# Fitting a helical minibinder to the strands and loops of FlbD

The target is the flagellar protein FlbD from Brevibacillus, and the site on it poses a mixed chemical problem. Its strands and loops present hydrophobic side chains, charges of both signs and exposed backbone groups, all close together. A binder has to cover the greasy parts without stranding the polar ones away from water.

Target sequence: MIKLTRFNGSTFYLNITHIETVEGTPDSVITLFNDRKYIVKDSVESIAERVQAFYHNVPPATSVPKMPGDSNE

Starting binder, 86 residues: SARKRRYFEIVEEYIGEMAAAMRRLREDDDPLNEVLVRIYDAMRRKVPGDPNFDKNAFAILRVLYESFEKYGSPAAVLAAVREFLQ

A model of the two together, with the target as the first chain:
């Protein structure tokens, strides 16, 4: 999930795996695989960095499910 | 120019919907997004071949939004957009 900001300053969360394209300057239009679009104040670069972080690493700003230890550690 | 007239005509076509969306922002997160996306898509369809499309489209959307916040009147907003496009 990433947090995005609308033109009016309100925020919403979007599932990164639903994003097909991000384009624009200085603002962004996000197109989802279902053709739904969002216009946001976040820059393409900011969004791309967060998407890259998601696919290369567990997202650094979100909680990661704790790997359960072996029960007889 | 003809391109600037096309942009303005699109804004004029949607000005009523934009006004309605600005009134409803407190009750729903998406009315503004829906109108802005519709205007953006209309500009992409009706102003083909603009090499600076995203720059111009987003500049127009910002002037549109900011003018509604400043003036609150569709007529005053249209005047502001017309002046911007000159």
């Amino acid at each position: 999930m990433i947090k995005l900001t609308r033109f009016n300053g309100s925020t919403f969360y979007l599932n990164i795996t639903h994003i097909e394209t991000v384009e624009g300057t200085p603002d962004s239009v996000i197109t989802l695989f279902n053709d739904r679009k969002y216009i946001v104040k976040d820059s393409v670069e900011s969004i791309a960095e967060r998407v890259q972080a998601f696919y290369h690493n567990v997202p650094p700003a979100t909680s990661v499910p704790k790997m359960p230890g072996d029960s007889n550690e | 120019s003809a391109r600037k007239r096309r942009y303005f005509e699109i804004v004029e076509e949607y000005i009523g919907e934009m006004a309605a969306a600005m009134r409803r922002l407190r009750e729903d997160d998406d009315p503004l997004n829906e109108v802005l996306v519709r205007i953006y898509d209309a500009m992409r369809r009706k102003v083909p071949g603009d090499p600076n499309f995203d720059k111009n489209a987003f500049a127009i959307l910002r002037v549109l939004y900011e003018s509604f916040e400043k003036y609150g009147s569709p007529a005053a907003v249209l005047a502001a957009v017309r002046e911007f496009l000159q």

All structures and outcomes here come from computational prediction, and none has been measured in an experiment.

## The helices against the target's strands

The starting binder is our first running best, and it meets the target through helices 2 and 3. The first design puts threonine in place of Val37, leucine in place of Tyr40 and threonine in place of Phe58. Val37 rests on target Lys37 and Ile39, Tyr40 on target Val29 and Ile39, and Phe58 on target Gly24, Asp27, Ser28 and Val29.

Compared with the running best, this binder shows a predicted loss of affinity. It has no reliable placement on the target. Three smaller side chains probably bury less hydrophobic surface, though their effects cannot be separated.

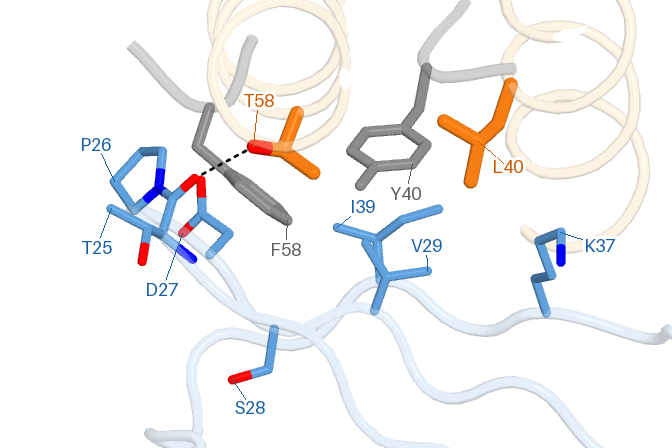
Threonine in place of Phe58 and leucine in place of Tyr40, with old side chains gray, new ones orange and target residues, including Val29 and Ile39, blue. These views use one predicted model apiece and draw its polar contacts as dashes; the text counts only contacts that most of the models share.

The next design has phenylalanine in place of Tyr40, which touches target Val29 and Ile39, and proline in place of Asp41, which forms a salt bridge with target Lys37. One would expect it to bind more weakly than the running best. Its bound geometry is uncertain. A mid-helix proline may distort helix 2, but the missing charge or hydroxyl could also matter.

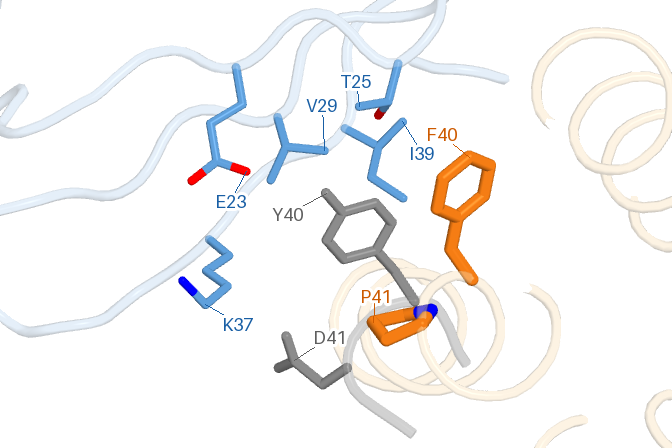
Phenylalanine in place of Tyr40 and proline in place of Asp41, near target Val29, Lys37 and Ile39.

## Helix 2 and the loop around target Phe7

Binder Leu36 lies against the ring of target Phe7. Serine in place of Leu36 is expected to weaken binding. No dependable complex emerges, and the likely reason is that a small polar side chain covers an aromatic ring poorly.

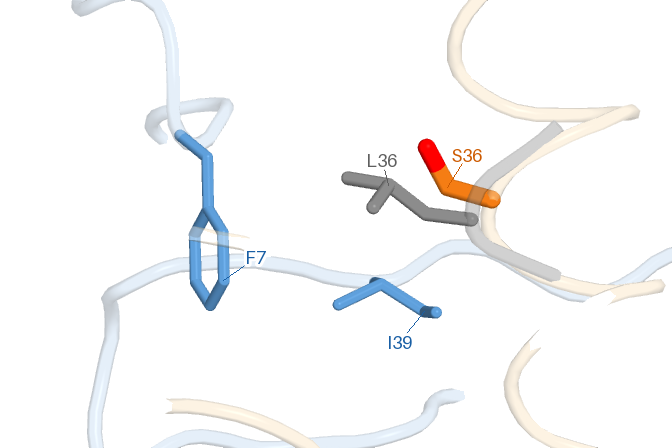
Serine in place of Leu36, near target Phe7 and Ile39.

One turn away, binder Leu32 touches target Asn8. With lysine in place of Leu32, predicted binding is about unchanged. The lysine finds no lasting partner, and binder Tyr40 loses contact with target Ile39, which suggests that neither lost contact contributes much.

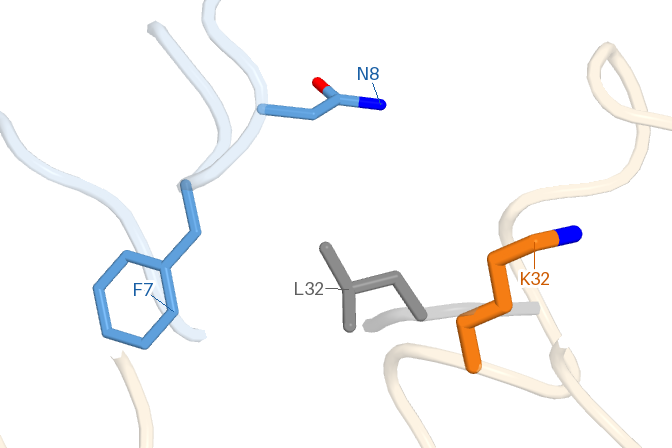
Lysine in place of Leu32, near target Phe7 and Asn8.

Now consider proline in place of Asp29, which leans on target Arg6. This binder shows a large predicted gain in affinity and becomes the running best. Pro29 touches the same arginine, while binder Leu32 leaves target Asn8, so contacts do not explain the gain. Position 29 lies near the start of helix 2, where proline's restricted backbone may help organize the helix.

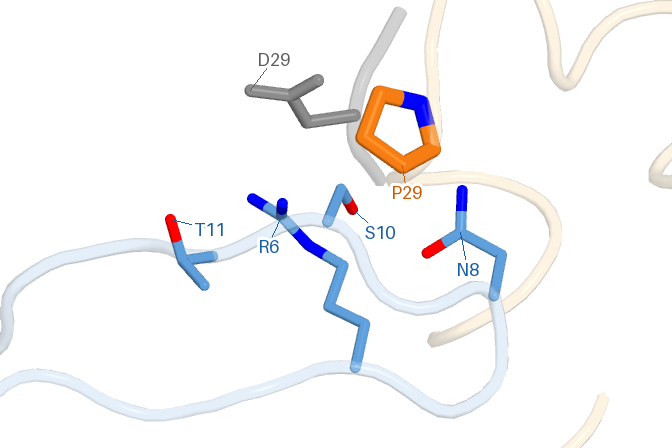
Proline in place of Asp29, near target Arg6, Asn8 and Ser10.

## Along helix 2 and its neighbours

Binder Glu34 forms a salt bridge with target Arg36. One would expect the design with aspartate in place of Glu34 to bind about as tightly as the running best. The shorter acid makes no persistent target contact, so the bridge appears to be worth little, as is common for ion pairs exposed to water. Glu34 stays.

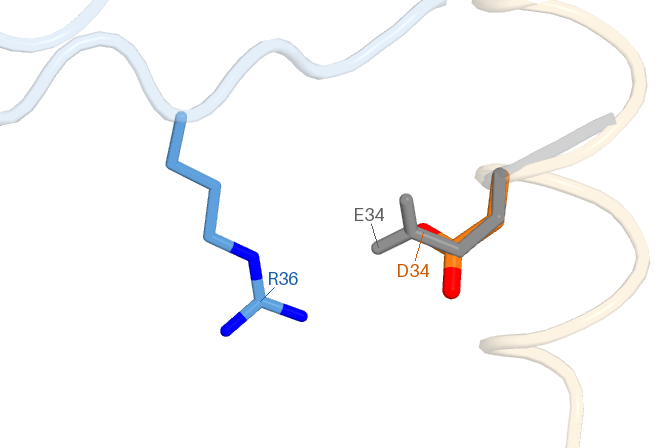
Aspartate in place of Glu34, near target Arg36.

The next design combines alanine in place of Leu25, tryptophan in place of Tyr40 and arginine in place of Lys55. Leu25, in helix 1, touches target Asn8, Tyr40 sits on target Val29, and Lys55 grazes target Thr25. Together the changes are expected to improve binding, and all three enter the running best.

Trp40 spans target Glu23, Val29 and Lys37, the Ala25 backbone hydrogen-bonds to target Asn8, and Arg55 still only grazes target Thr25. Binder Leu32 returns to target Asn8, while binder Asp41 loses its salt bridge. The broad indole ring is a plausible contributor, but this design does not isolate it.

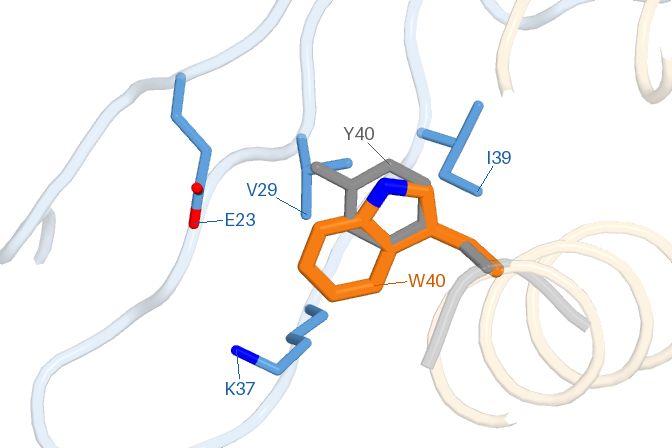
Tryptophan in place of Tyr40, near target Glu23, Val29, Lys37 and Ile39.

Another design carries tyrosine in place of Pro29, tryptophan in place of Val37 and alanine in place of Tyr65. On the target, the proline touches Arg6, the valine Lys37 and Ile39, and the old tyrosine Phe7 and Asn8. Predicted binding is greatly weakened relative to the running best. The binder cannot be placed with confidence. Crowding at 37, lost ring contact at 65 and a looser backbone at 29 are all possible causes.

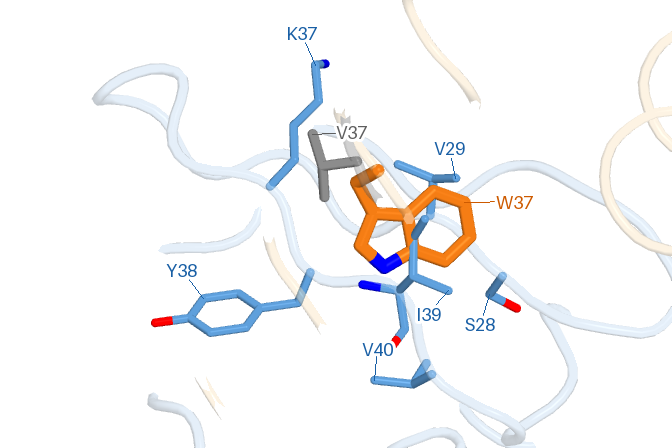
Tryptophan in place of Val37, laid onto the earlier design's pose near target Lys37, Tyr38 and Ile39.

Lysine in place of Pro29 alters only the residue that meets target Arg6. Against the running best, this binder shows a computed loss of affinity. Lys29 touches both Arg6 and Ser10 of the target, so extra contact is no guarantee of improvement. It probably gives up proline's rigidity, and it brings a positive charge near the arginine.

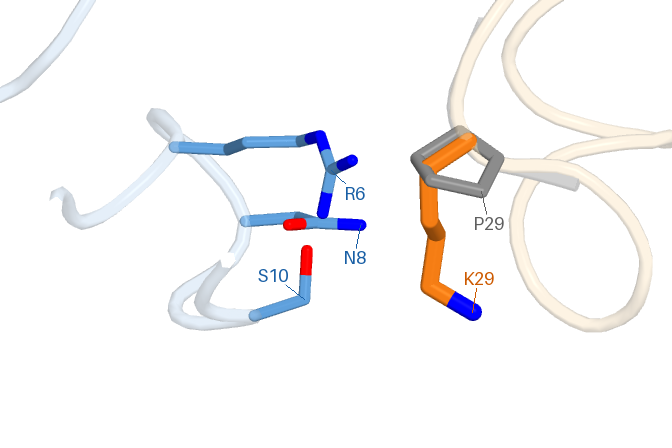
Lysine in place of Pro29, near target Arg6, Asn8 and Ser10.

## Helix 3, the target loops and the strand edge

Binder Arg62 touches target Phe7 and pairs with target Asp27, close to the like charge of target Lys41. Binder Tyr65 covers target Phe7 and Asn8. With lysine in place of Arg62 and threonine in place of Tyr65, one would expect far weaker binding than from the running best.

Both new residues merely brush the target. Binder Trp40 loses target Glu23 and Lys37, although binder Phe58 gains target Thr25. Thinner coverage of target Phe7 is a reasonable explanation.

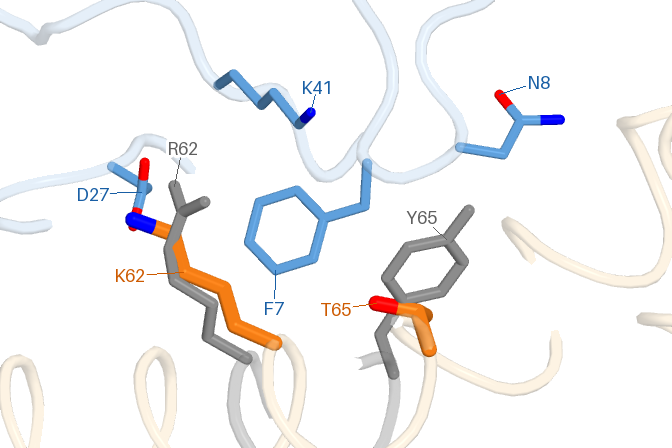
Lysine in place of Arg62 and threonine in place of Tyr65, near target Phe7, Asn8, Asp27 and Lys41.

Binder Asp54 sits against target Gly24. Serine in place of Asp54 is expected to leave binding much as it is, and is not carried forward. Ser54 hydrogen-bonds to the backbone of target Thr25, while binder Trp40 loses target Lys37. The new bond may do little more than replace one to water.

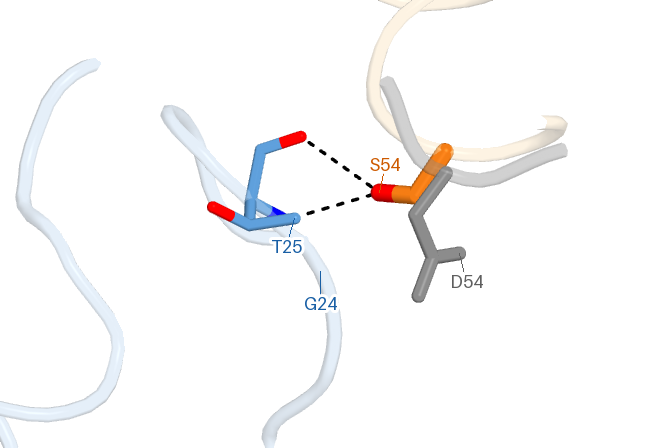
Serine in place of Asp54, near target Gly24 and Thr25.

Binder Asn33 hydrogen-bonds to the backbone of target Lys37 and Ile39 and touches target Tyr38. Binder Phe58 covers target Gly24 and Asp27 through Val29. For glutamine in place of Asn33 with valine in place of Phe58, the prediction is weakened binding.

Of the two backbone bonds, Gln33 keeps only the one to target Ile39, and Val58 reaches only target Asp27. Binder Leu32 and Leu61 also slip off the target's Phe7 loop. An overlong amide, an undersized hydrophobic group or both could be responsible.

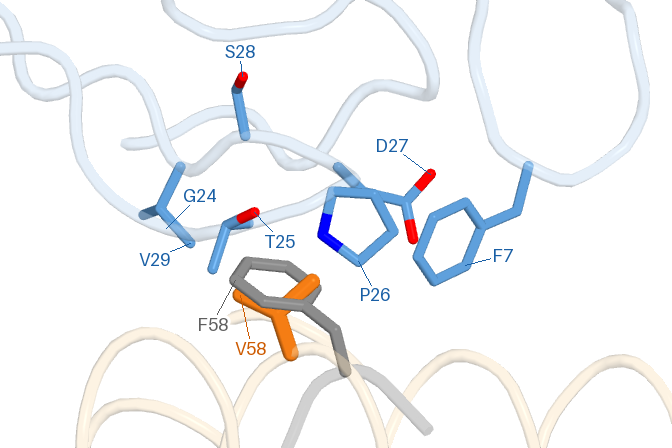
Valine in place of Phe58, near target Gly24, Asp27, Ser28 and Val29.

Next come leucine in place of Ala25, whose backbone bonds to target Asn8, and lysine in place of Arg62, the partner of target Phe7 and Asp27. This binder shows essentially no change in predicted affinity, so the running best stands.

Leu25 lies against target Asn8, and Lys62 keeps both the ring contact and the salt bridge. Since lysine can serve here, the earlier loss with Lys62 and Thr65 may owe more to removing Tyr65, though neither change is tested alone.

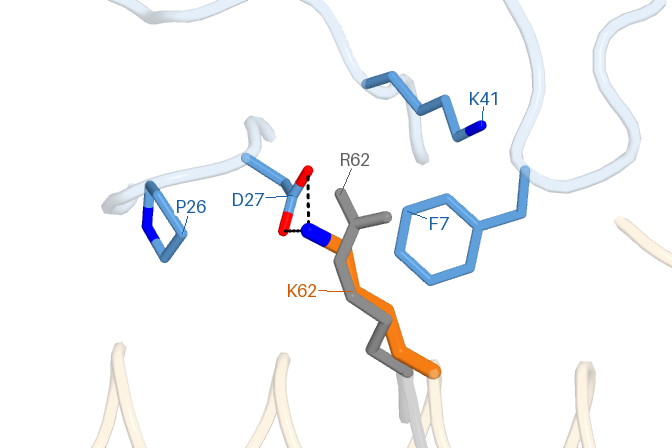
Lysine in place of Arg62, near target Phe7, Asp27 and Lys41.

## The surface around target Val29, Ile39 and Phe7

Take proline in place of Glu34, which now only skims target Arg36, with arginine in place of Phe58, which lies across target Gly24 and Asp27 through Val29. One would expect this design to bind far more weakly than the running best. No trustworthy bound arrangement results. Proline may disrupt helix 2 beside binder Asn33, and arginine may put a charge where nonpolar packing is preferred.

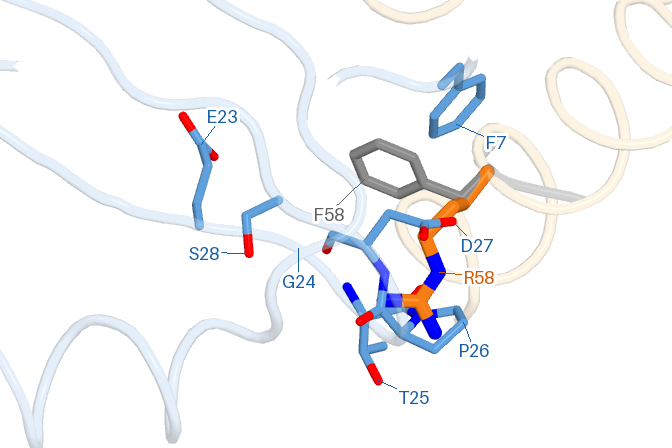
Arginine in place of Phe58, laid onto the earlier design's pose near target Gly24, Asp27 and Ser28.

Binder Val37 nestles against target Lys37 and Ile39. Tryptophan in place of Val37, this time alone, is expected to weaken binding severely. The model cannot settle on a complex, probably because an indole does not fit where the helix runs close to the strand. This change could by itself account for the earlier three-change design that contained it.

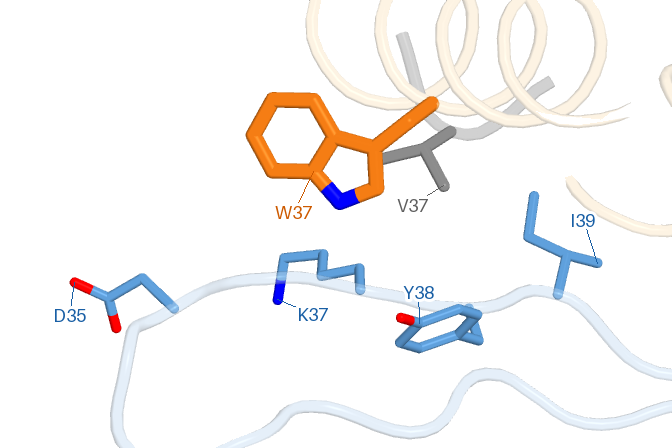
Tryptophan in place of Val37, near target Asp35, Lys37, Tyr38 and Ile39.

Binder Trp40 stretches over target Glu23, Val29 and Lys37. With valine in place of Trp40, computed binding is much weaker than for the running best. The new contacts cannot be read reliably, but valine is presumably too short to span this surface. Notice that binder positions 37 and 40, one turn apart, appear to have opposite size preferences.

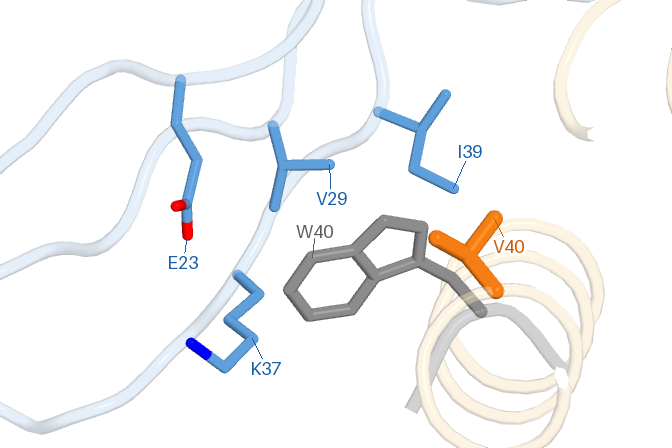
Valine in place of Trp40, near target Glu23, Val29, Lys37 and Ile39.

Another design pairs leucine in place of Ala25, the backbone partner of target Asn8, with methionine in place of Phe58, which covers target Gly24 and Asp27 through Val29. This binder shows a predicted gain in affinity and becomes the running best.

Leu25 touches target Asn8, and Met58 lies along target Thr25, Asp27 and Ser28. Binder Leu36 gains target Ile39 and binder Arg55 settles on target Thr25, while binder Leu32, Trp40 and Leu61 lose target Asn8, Lys37 and Phe7 respectively. Flexible methionine may follow the loop better than a rigid ring. Leu25 brought no gain alongside Lys62, which points toward methionine without proving the case.

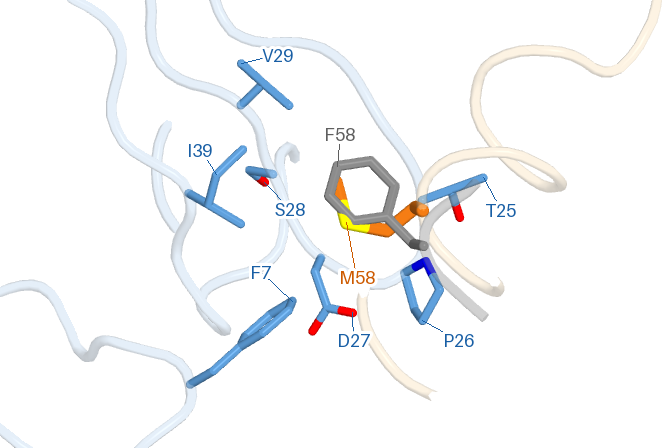
Methionine in place of Phe58, near target Thr25, Asp27 and Ser28.

Now put phenylalanine in place of Leu36, which touches target Phe7 and Ile39, and glutamate in place of Arg55, which rests on target Thr25. One would expect weaker binding than from the running best. Phe36 keeps both partners, Glu55 hardly reaches the threonine, and binder Asp54 gains a hydrogen bond to the backbone of target Gly24. The ring may fit less comfortably, or the new acid may be unwelcome near target Glu23 and Asp27.

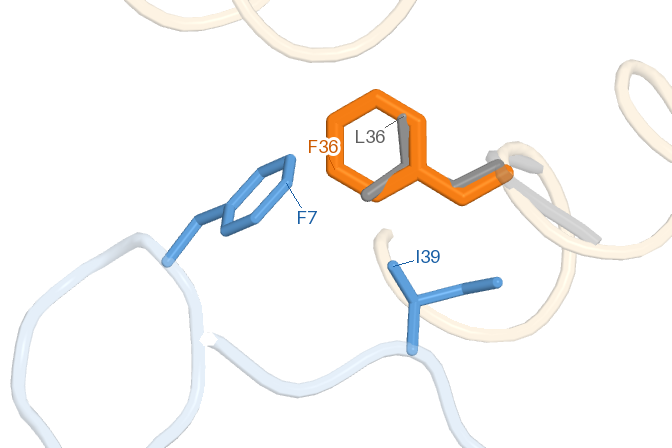
Phenylalanine in place of Leu36, near target Phe7 and Ile39.

Tryptophan in place of Leu36 alters the same contact with target Phe7 and Ile39. It is expected to weaken binding greatly. No convincing bound structure is found, which suggests that this space cannot accommodate so large a ring.

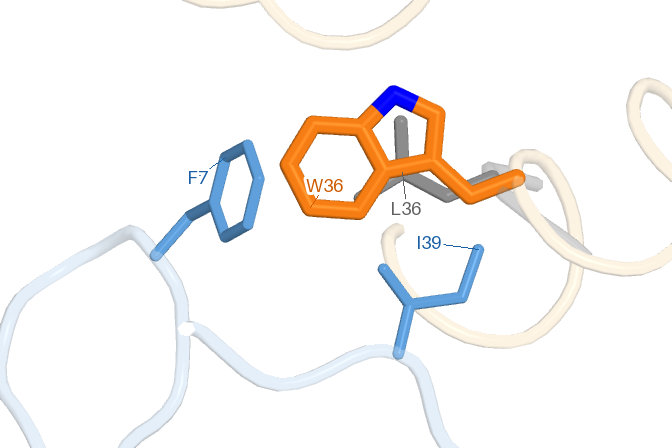
Tryptophan in place of Leu36, near target Phe7 and Ile39.

## The interface as a whole

The best design overall carries Pro29, Trp40, Arg55 and Met58, with position 25 back at its original leucine. It is predicted to bind far better than the start, and its interface is modelled with confidence.

Final sequence: SARKRRYFEIVEEYIGEMAAAMRRLREDPDPLNEVLVRIWDAMRRKVPGDPNFDRNAMAILRVLYESFEKYGSPAAVLAAVREFLQ

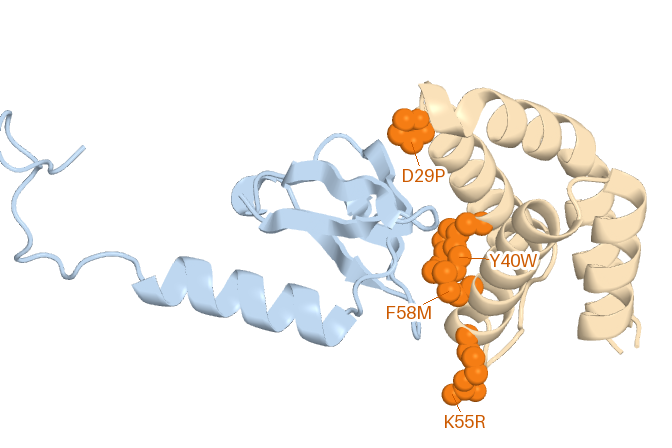
The whole final complex, with the target pale blue, the binder pale orange and side chains that differ from the start as orange spheres.

On binder helix 2, the predictions favor proline at 29 beside target Arg6, a medium aliphatic residue at 36 against target Phe7 and Ile39, a compact valine at 37 against target Lys37 and Ile39, and a broad aromatic at 40 over target Glu23 and Val29.

With less certainty, because these positions change only in combination, they favor asparagine at binder position 33 to bond with the strand backbone and a long nonpolar side chain at 58, preferably methionine. The same holds for tyrosine at 65 over target Phe7 and Asn8. At 62, either arginine or lysine can pair with target Asp27. Binder positions 32, 34 and 54 each tolerate the single polar change tried.

The predictions disfavor tryptophan at 36 or 37, serine at 36 and valine at 40, and probably also proline within the body of helix 2 and short or charged residues at 58. Above all, they favor hydrophobic side chains sized to the space that each position offers.